# Editing a minibinder against a short-chain dehydrogenase

A leucine on a surface loop is the landmark of this site, and side chains from two helices of the starting binder gather around it. It belongs to the target, an NAD(P)-dependent dehydrogenase of the short-chain alcohol dehydrogenase family from Burkholderiaceae. All structures and binding changes here are computational predictions, not experimental observations.

The target sequence, possibly one domain of the protein: MQKTPLAILTGGSRGIGRDLLRLLLEQMDVLNLSRSAIEPEVTKGAQHQLFHLGCDFVDVSQTTDCLDQWLAEHPSHTVRTFISCAATLDLGWLTKTEALPENFDRAFHINALAPIALSSLIGRLKRFDETGSRVIYVTSSLARPLPALTFAGLGLYSATKSALERLAQVQTREFSLSDRPVKVALVHPGIVATDMQRELRTSELLDGAFTAKTAGLPPYKEGDWDHQPPETAMRTISPRFAAEFLNWIALRDLALLDPYYDFYTSSAFHNDVLQTAR

The starting minibinder, 93 residues long: MVTRRDALAAYFKAFYYGTIESFKRFAELLVEWLEENGMDDHLEALNDAVAESSDGEYEGYEDFLELGEDNEDDAYQLAYAIADFFAENNGVF

The predicted pose of the binder on its target:
Amino acid sequence: MQKTPLAILTGGSRGIGRDLLRLLLEQMDVLNLSRSAIEPEVTKGAQHQLFHLGCDFVDVSQTTDCLDQWLAEHPSHTVRTFISCAATLDLGWLTKTEALPENFDRAFHINALAPIALSSLIGRLKRFDETGSRVIYVTSSLARPLPALTFAGLGLYSATKSALERLAQVQTREFSLSDRPVKVALVHPGIVATDMQRELRTSELLDGAFTAKTAGLPPYKEGDWDHQPPETAMRTISPRFAAEFLNWIALRDLALLDPYYDFYTSSAFHNDVLQTAR
Amino acid sequence: MVTRRDALAAYFKAFYYGTIESFKRFAELLVEWLEENGMDDHLEALNDAVAESSDGEYEGYEDFLELGEDNEDDAYQLAYAIADFFAENNGVF
Repeated sequence: MQKTPLAILTGGSRGIGRDLLRLLLEQMDVLNLSRSAIEPEVTKGAQHQLFHLGCDFVDVSQTTDCLDQWLAEHPSHTVRTFISCAATLDLGWLTKTEALPENFDRAFHINALAPIALSSLIGRLKRFDETGSRVIYVTSSLARPLPALTFAGLGLYSATKSALERLAQVQTREFSLSDRPVKVALVHPGIVATDMQRELRTSELLDGAFTAKTAGLPPYKEGDWDHQPPETAMRTISPRFAAEFLNWIALRDLALLDPYYDFYTSSAFHNDVLQTAR
Repeated sequence: MVTRRDALAAYFKAFYYGTIESFKRFAELLVEWLEENGMDDHLEALNDAVAESSDGEYEGYEDFLELGEDNEDDAYQLAYAIADFFAENNGVF
């Protein structure tokens, strides 16, 4: 029986995930897991099939049960890639909130536990494609344990990304010890100009130092790859460019797949994709 | 020949691998990039960051490059100070 390639994407209803969903549908069938449904215009003209599971990632057990059932009902689909774009920014001061236990559970379930549990389930069920399978986690520089990357209001978010990266490193080792290896890539998509800036309208919750570091950054433009003068700060990345980067990683020859990607330093991406873009 | 992009890539790899050797490689590329571009004020600020991090026990990046297995705790402390300097300046200044 011929197998049908599948991309599994979390968070395809908004932001980077929405643009990525469109790009993936040009290549293969996509299963999207998100709380919100996908708007019909996203699939207009698509040559591949979109499937959707409405999931609340706070309930990780129910989410994994839904995926397990869906995979059992679609035995001809083989997972070529799993991409985690779903995340929540749980902005708030650790020292002021009265809801820290609830916020902690929600943030860690969505940003760290659900991605790892879902991808691990696919592995336990042996549903990854043997010839080209990978797991991709979108991460953040805020995962780094540095004073310069430490901002009031971003405590839970920062901690969840550190947890995700550490769990992914252990998962990489565990996959390498199995008889069906799956490659894992941690991806920093750049400083993405996202809807998060709109959600920061409650600027009193966000450290002014973070705003000062990021608000003045110029946007990344076609051609900037070939010229990076020493005085130039990092540029902000559009959600579309971030999605193109993730799509390129999702489709890479497995032999060429690195365990870590950063938008600003991935010369192969810029040579292969952005040089040919109009 | 060393670019800001080379230093940035080594920065990310150092955090991925987490070894003193990988942080030394990052520091070497960072310094070479700063030197080749005449960024002496940034080199001075880098050395000041190392000195401040260690309460003056170490004077600058060259001390970090000379630390070995006998000084692992100090080596990681200085590695993180250099990485923090780089992150604070968005890898540009």

The landmark is Leu146, and the binder meets it with helices 1 and 5. Residues named here belong to the binder up to number 93 and to the target above that. Each round is compared with the parent, the best design so far.

## 1. Asp84 to Ala

Changing Asp84 to Ala is predicted to diminish binding. In the parent, this helix 5 aspartate lies against the target's Leu146, Pro147 and Ala148 and hydrogen-bonds to the Ala148 backbone. Alanine's methyl group cannot make that bond, a plausible reason for the loss, although the variant has no reliable modelled pose. The parent stays.

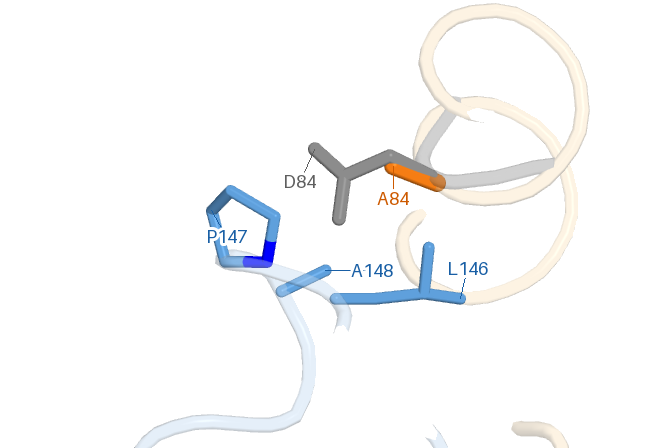
Asp84 to Ala, overlaid on the parent's pose, with the old side chain gray, the new one orange and target Leu146, Pro147 and Ala148 blue. In every panel, a dashed line is a polar contact in that particular model; only those that persist from model to model count as bonds in the text.

## 2. Phe15 to Leu and Val92 to His

Together, Phe15 to Leu and Val92 to His give a far poorer predicted binder, and neither is kept. Phe15, on helix 1, rests on the target's Arg144 and Leu146, while Val92, in the terminal loop, only grazes Met234. The variant cannot be placed with confidence. Losing the broad aromatic face may hurt, as may adding a bulkier, polar histidine, but their effects cannot be separated.

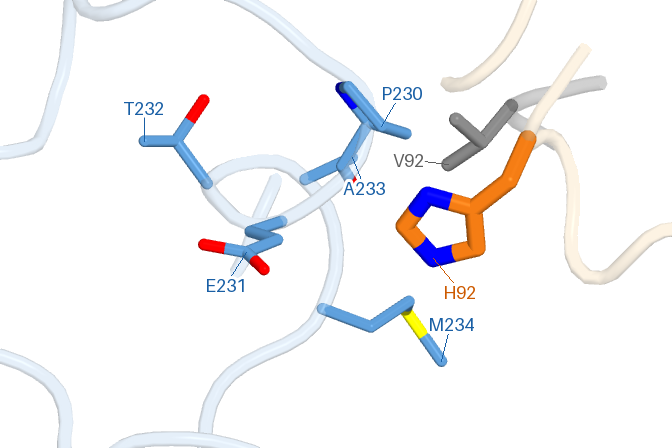
Val92 to His, beside target residues Pro230 through Met234.

## 3. Asp84 to Leu

With Asp84 to Leu, predicted affinity is far lower, so aspartate remains. No dependable pose emerges. Leucine is branched like aspartate and might seem a good neighbour for the target's Leu146, but it cannot hydrogen-bond to Ala148. Both a small and a larger nonpolar residue fare badly here, suggesting that the polar bond matters.

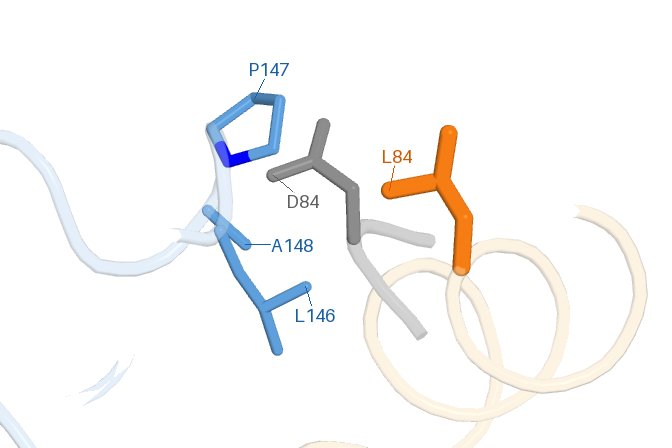
Asp84 to Leu, with target Leu146, Pro147 and Ala148.

## 4. Tyr11 to Phe

The edit Tyr11 to Phe is predicted to boost binding, and this variant becomes the parent. Either ring reaches from helix 1 to the target's Leu146. Elsewhere, Phe15 gains contact with Pro145 and Glu88 loses contact with Ala148. Removing the hydroxyl may suit the nonpolar leucine surface, though the contacts give no firm explanation.

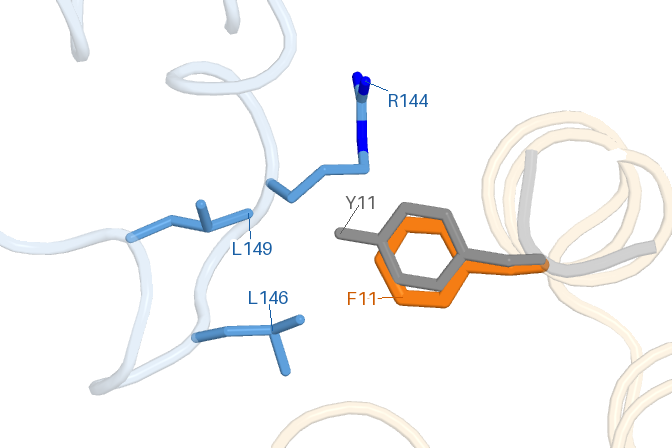
Tyr11 to Phe, near target Arg144, Leu146 and Leu149.

## 5. Arg4 to Val

Predicted affinity is about the same after Arg4 to Val, and the parent stands. The helix 1 arginine touches the target's Pro230, while valine touches both Pro230 and Thr232. The salt bridge from Glu88 to the target's Lys213 also disappears. These changes may offset each other, or each may matter little.

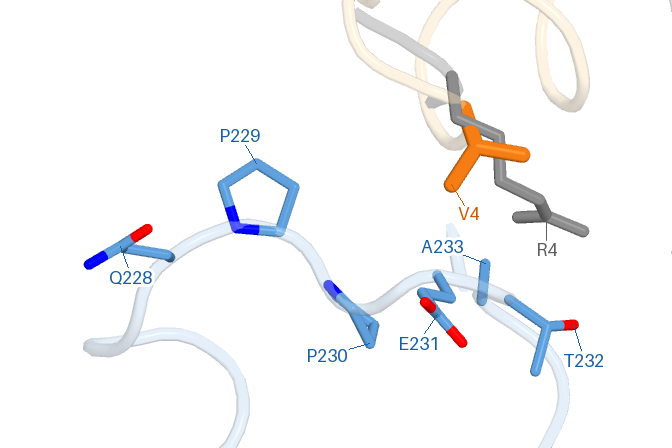
Arg4 to Val, alongside target residues Gln228 through Ala233.

## 6. Arg4 to Val and Phe11 to Tyr

Combining Arg4 to Val with Phe11 to Tyr leaves predicted binding roughly level, and neither edit is carried forward. Position 4 trades the target's Pro230 for Thr232, and Tyr11 touches Arg144 as well as Leu146. Asn90 gains a backbone hydrogen bond to Thr232, while Phe15 loses Pro145.

From round 4, we would expect restoring tyrosine to cost something. The new contacts may compensate, or phenylalanine's advantage may depend on its surroundings.

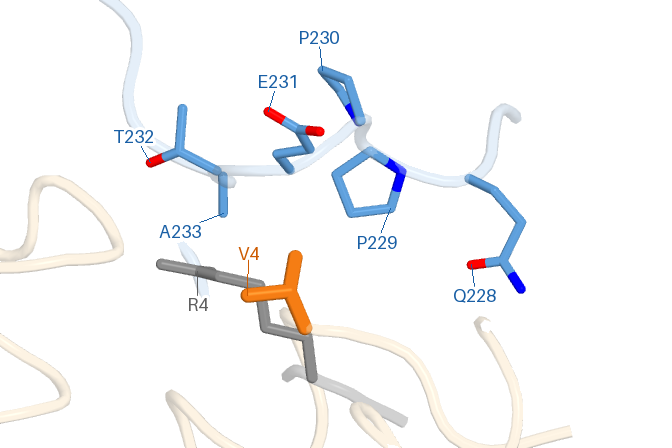
The Arg4 to Val edit of this pair, with target residues Gln228 through Ala233.

## 7. Glu88 to Gln

Glu88 to Gln makes little difference to predicted affinity, so the parent is retained. On helix 5, the glutamate forms a salt bridge with the target's Lys213. Neutral glutamine gives this up and leans on Ala148. The charge pair appears dispensable, perhaps because water competes well for both partners.

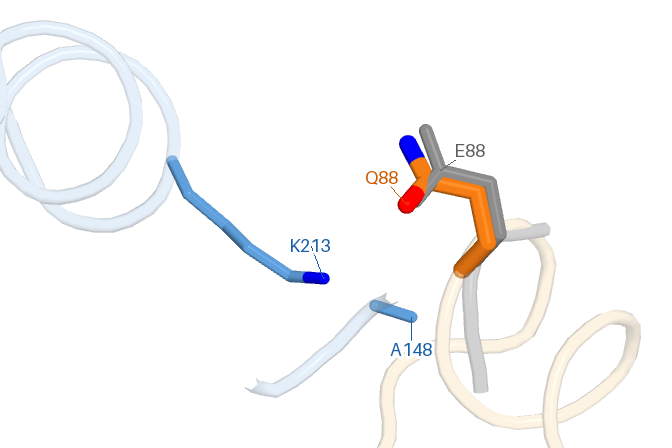
Glu88 to Gln, with target Ala148 and Lys213.

## 8. Tyr16 to Trp

Changing Tyr16 to Trp yields a comparable predicted binder, which is not adopted. Both helix 1 residues make a backbone hydrogen bond to the target's Gln169 and touch Leu186 and Pro259. Tryptophan adds packing against Gln169 but loses Tyr260, and Glu88 regains Ala148. The larger ring seems to redistribute contact without improving it.

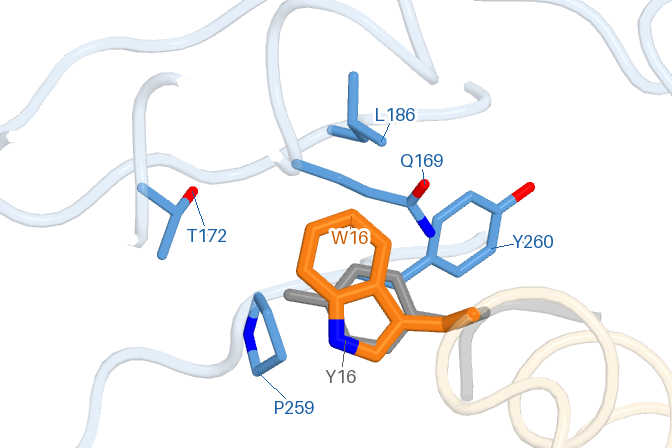
Tyr16 to Trp, among target Gln169, Thr172, Leu186, Pro259 and Tyr260.

## 9. Arg4 to Leu

Arg4 to Leu is predicted to leave binding essentially unchanged, and the parent stays. Contact shifts from the target's Pro230 to Ala233, and Val92 settles against Met234. Since arginine, valine and leucine perform alike, position 4 probably needs neither a charge nor a particular shape.

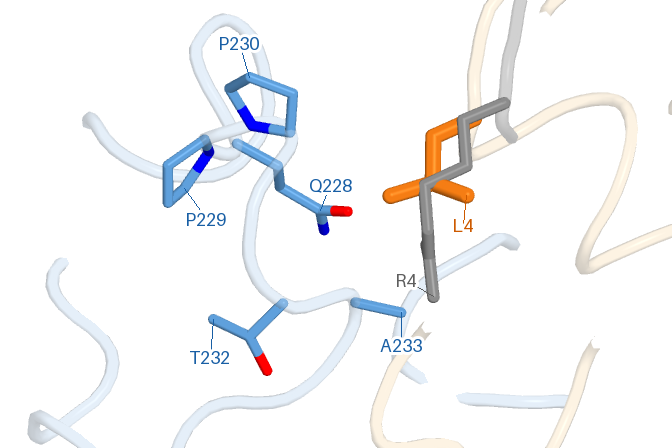
Arg4 to Leu, near target Gln228, Pro229, Pro230, Thr232 and Ala233.

## 10. Ala83 to Val and Phe93 to Ile

The variant carrying Ala83 to Val and Phe93 to Ile is a poorer predicted binder and is set aside. Position 83, on helix 5, still touches the target's Leu146. The terminal Phe93 occupies a pocket lined by Phe151, Ile191, Phe210, Lys213, Thr214 and Met234, with backbone hydrogen bonds to Ser141 and His188. Isoleucine keeps all of this except Met234. Meanwhile, Arg4 gains Ala233 and Glu88 gains Ala148.

Both new side chains branch at the beta carbon, which could disfavour the helix at 83 or fit the pocket awkwardly at 93. Either edit could be responsible.

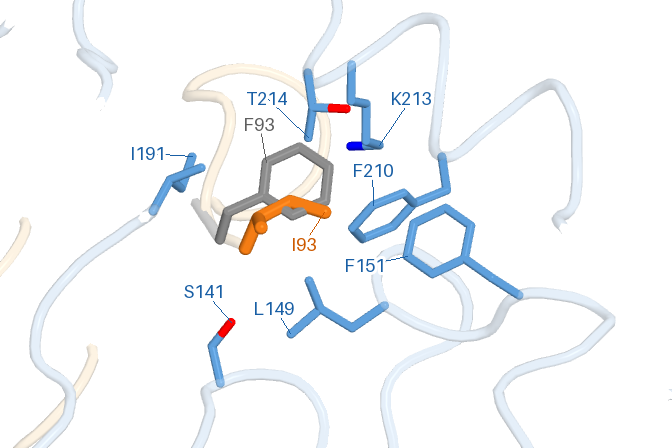
Phe93 to Ile, among target residues including Phe151, Ile191, Phe210 and Lys213.

## 11. Phe12 to Asn

Predicted affinity is far higher with Phe12 to Asn, which passes into the new parent. The phenylalanine on helix 1 lies against the target's Tyr260 and Asp262. Asparagine keeps the Tyr260 contact and hydrogen-bonds to both Arg144 and Asp262. In addition, Tyr16 now packs against Gln169, and Glu88 against Ala148.

An amide can accept a hydrogen bond from arginine while donating one to aspartate. The gain probably comes from giving these charged groups a polar partner in place of a nonpolar ring.

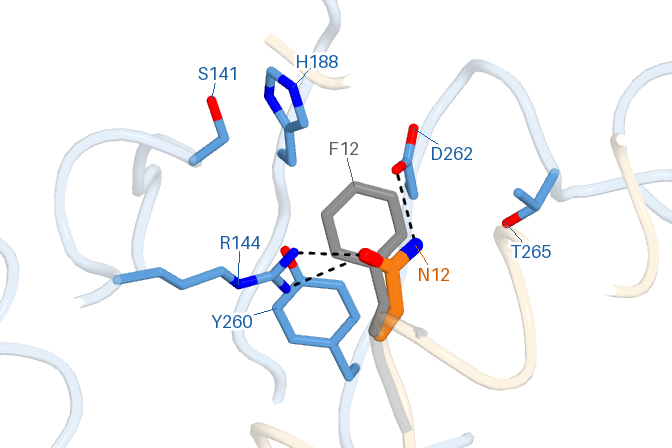
Phe12 to Asn, with target residues including Arg144, Tyr260 and Asp262.

## 12. Phe15 to Gln

Phe15 to Gln is predicted to diminish binding and is dropped. The ring spans the target's Arg144, Pro145 and Leu146, whereas glutamine reaches only Arg144. Asn12 also loses its hydrogen bond to that arginine. Phe15 may therefore both cover the nonpolar loop and help position Arg144. Positions just one helical turn apart can call for opposite chemistry.

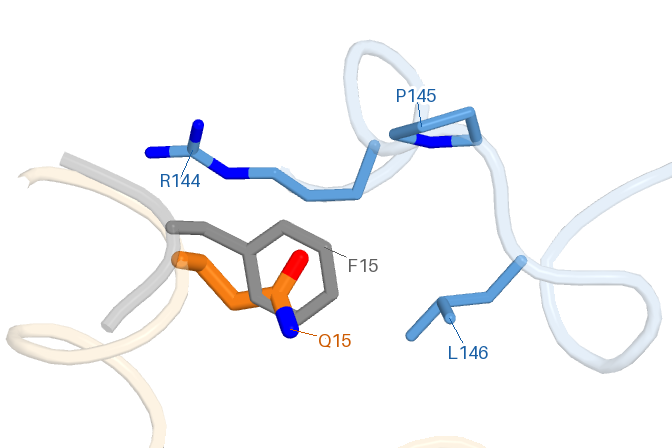
Phe15 to Gln, against target Arg144, Pro145 and Leu146.

## 13. Asn90 to Phe and Phe93 to Leu

Pairing Asn90 to Phe with Phe93 to Leu produces a better predicted binder, and both edits are carried forward. Loop position 90 makes no consistent target contact before or after. Leu93 retains the target's Ile191, Phe210 and Lys213 and the backbone bond to His188, but loses Phe151, Thr214 and the bond to Ser141. Trp33, on helix 2, also leaves Pro230. These losses do not explain the improvement, and neither edit can be credited alone.

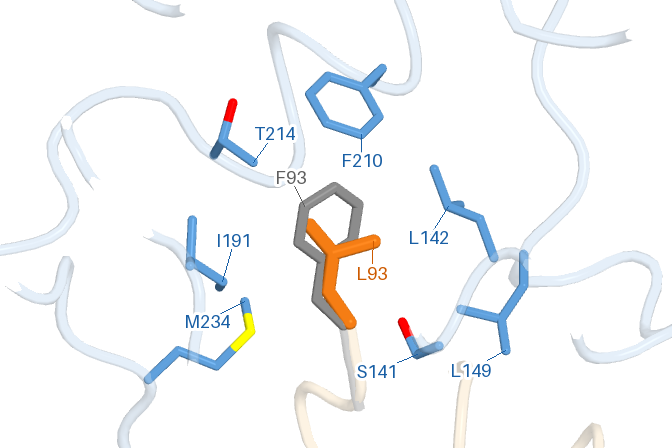
Phe93 to Leu, among target residues including Ser141, Ile191, Phe210 and Thr214.

## 14. Leu93 to Gln

After Leu93 to Gln, predicted affinity is lower, so leucine stays. Glutamine still touches the target's Ile191 and Lys213, and its backbone bonds to Ser141 as well as His188. However, contact with Phe210 disappears, as does the backbone hydrogen bond from Val92 to Lys213. A polar amide probably suits this largely hydrophobic pocket less well, despite the regained bond.

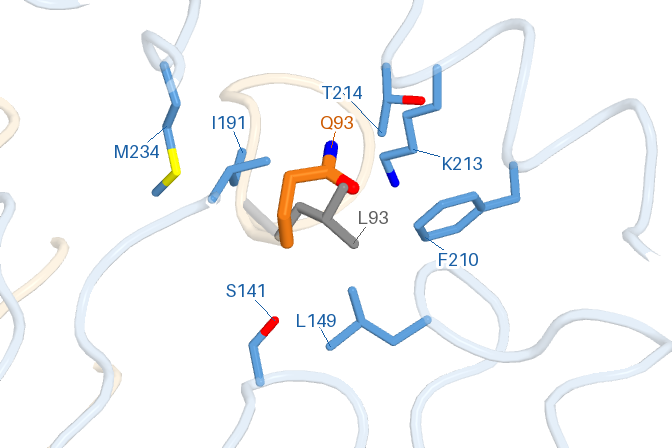
Leu93 to Gln, with target residues including Ser141, Ile191, Phe210 and Lys213.

## The best design

The best design comes from round 13 and is a far better predicted binder than the start. It carries Tyr11 to Phe, Phe12 to Asn, Asn90 to Phe and Phe93 to Leu, and its interface is modelled with confidence.

Its sequence: MVTRRDALAAFNKAFYYGTIESFKRFAELLVEWLEENGMDDHLEALNDAVAESSDGEYEGYEDFLELGEDNEDDAYQLAYAIADFFAENFGVL

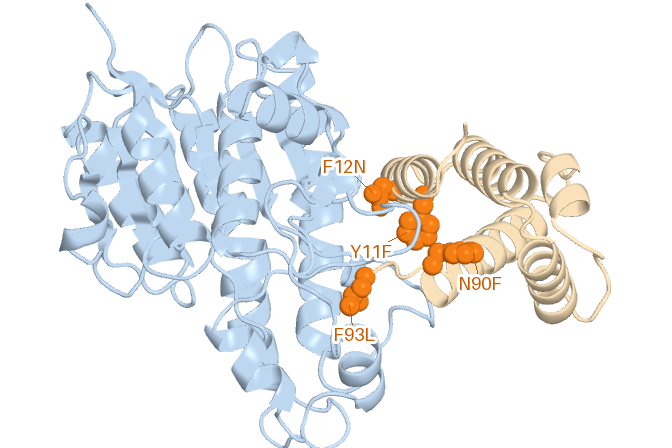
The final complex, with the target pale blue, the binder pale orange and side chains that differ from the start as orange spheres.

## What this target wants

Around the target's Leu146, the predictions favor phenylalanine at binder positions 15 and, less firmly, 11. They favor polar side chains where specific partners are available: Asn12 for Arg144 and Asp262, and Asp84 for the Ala148 backbone. At position 93 they favor a hydrophobic residue against Ile191 and Phe210, with Leu93 alongside Phe90 the best combination tried.

Positions 4, 16 and 88 tolerate the edits tested. The predictions argue against nonpolar replacements for Asp84, phenylalanine at 12, and glutamine at 15 or 93. They also disfavor Leu15 with His92 and Val83 with Ile93, though these are judged only as pairs.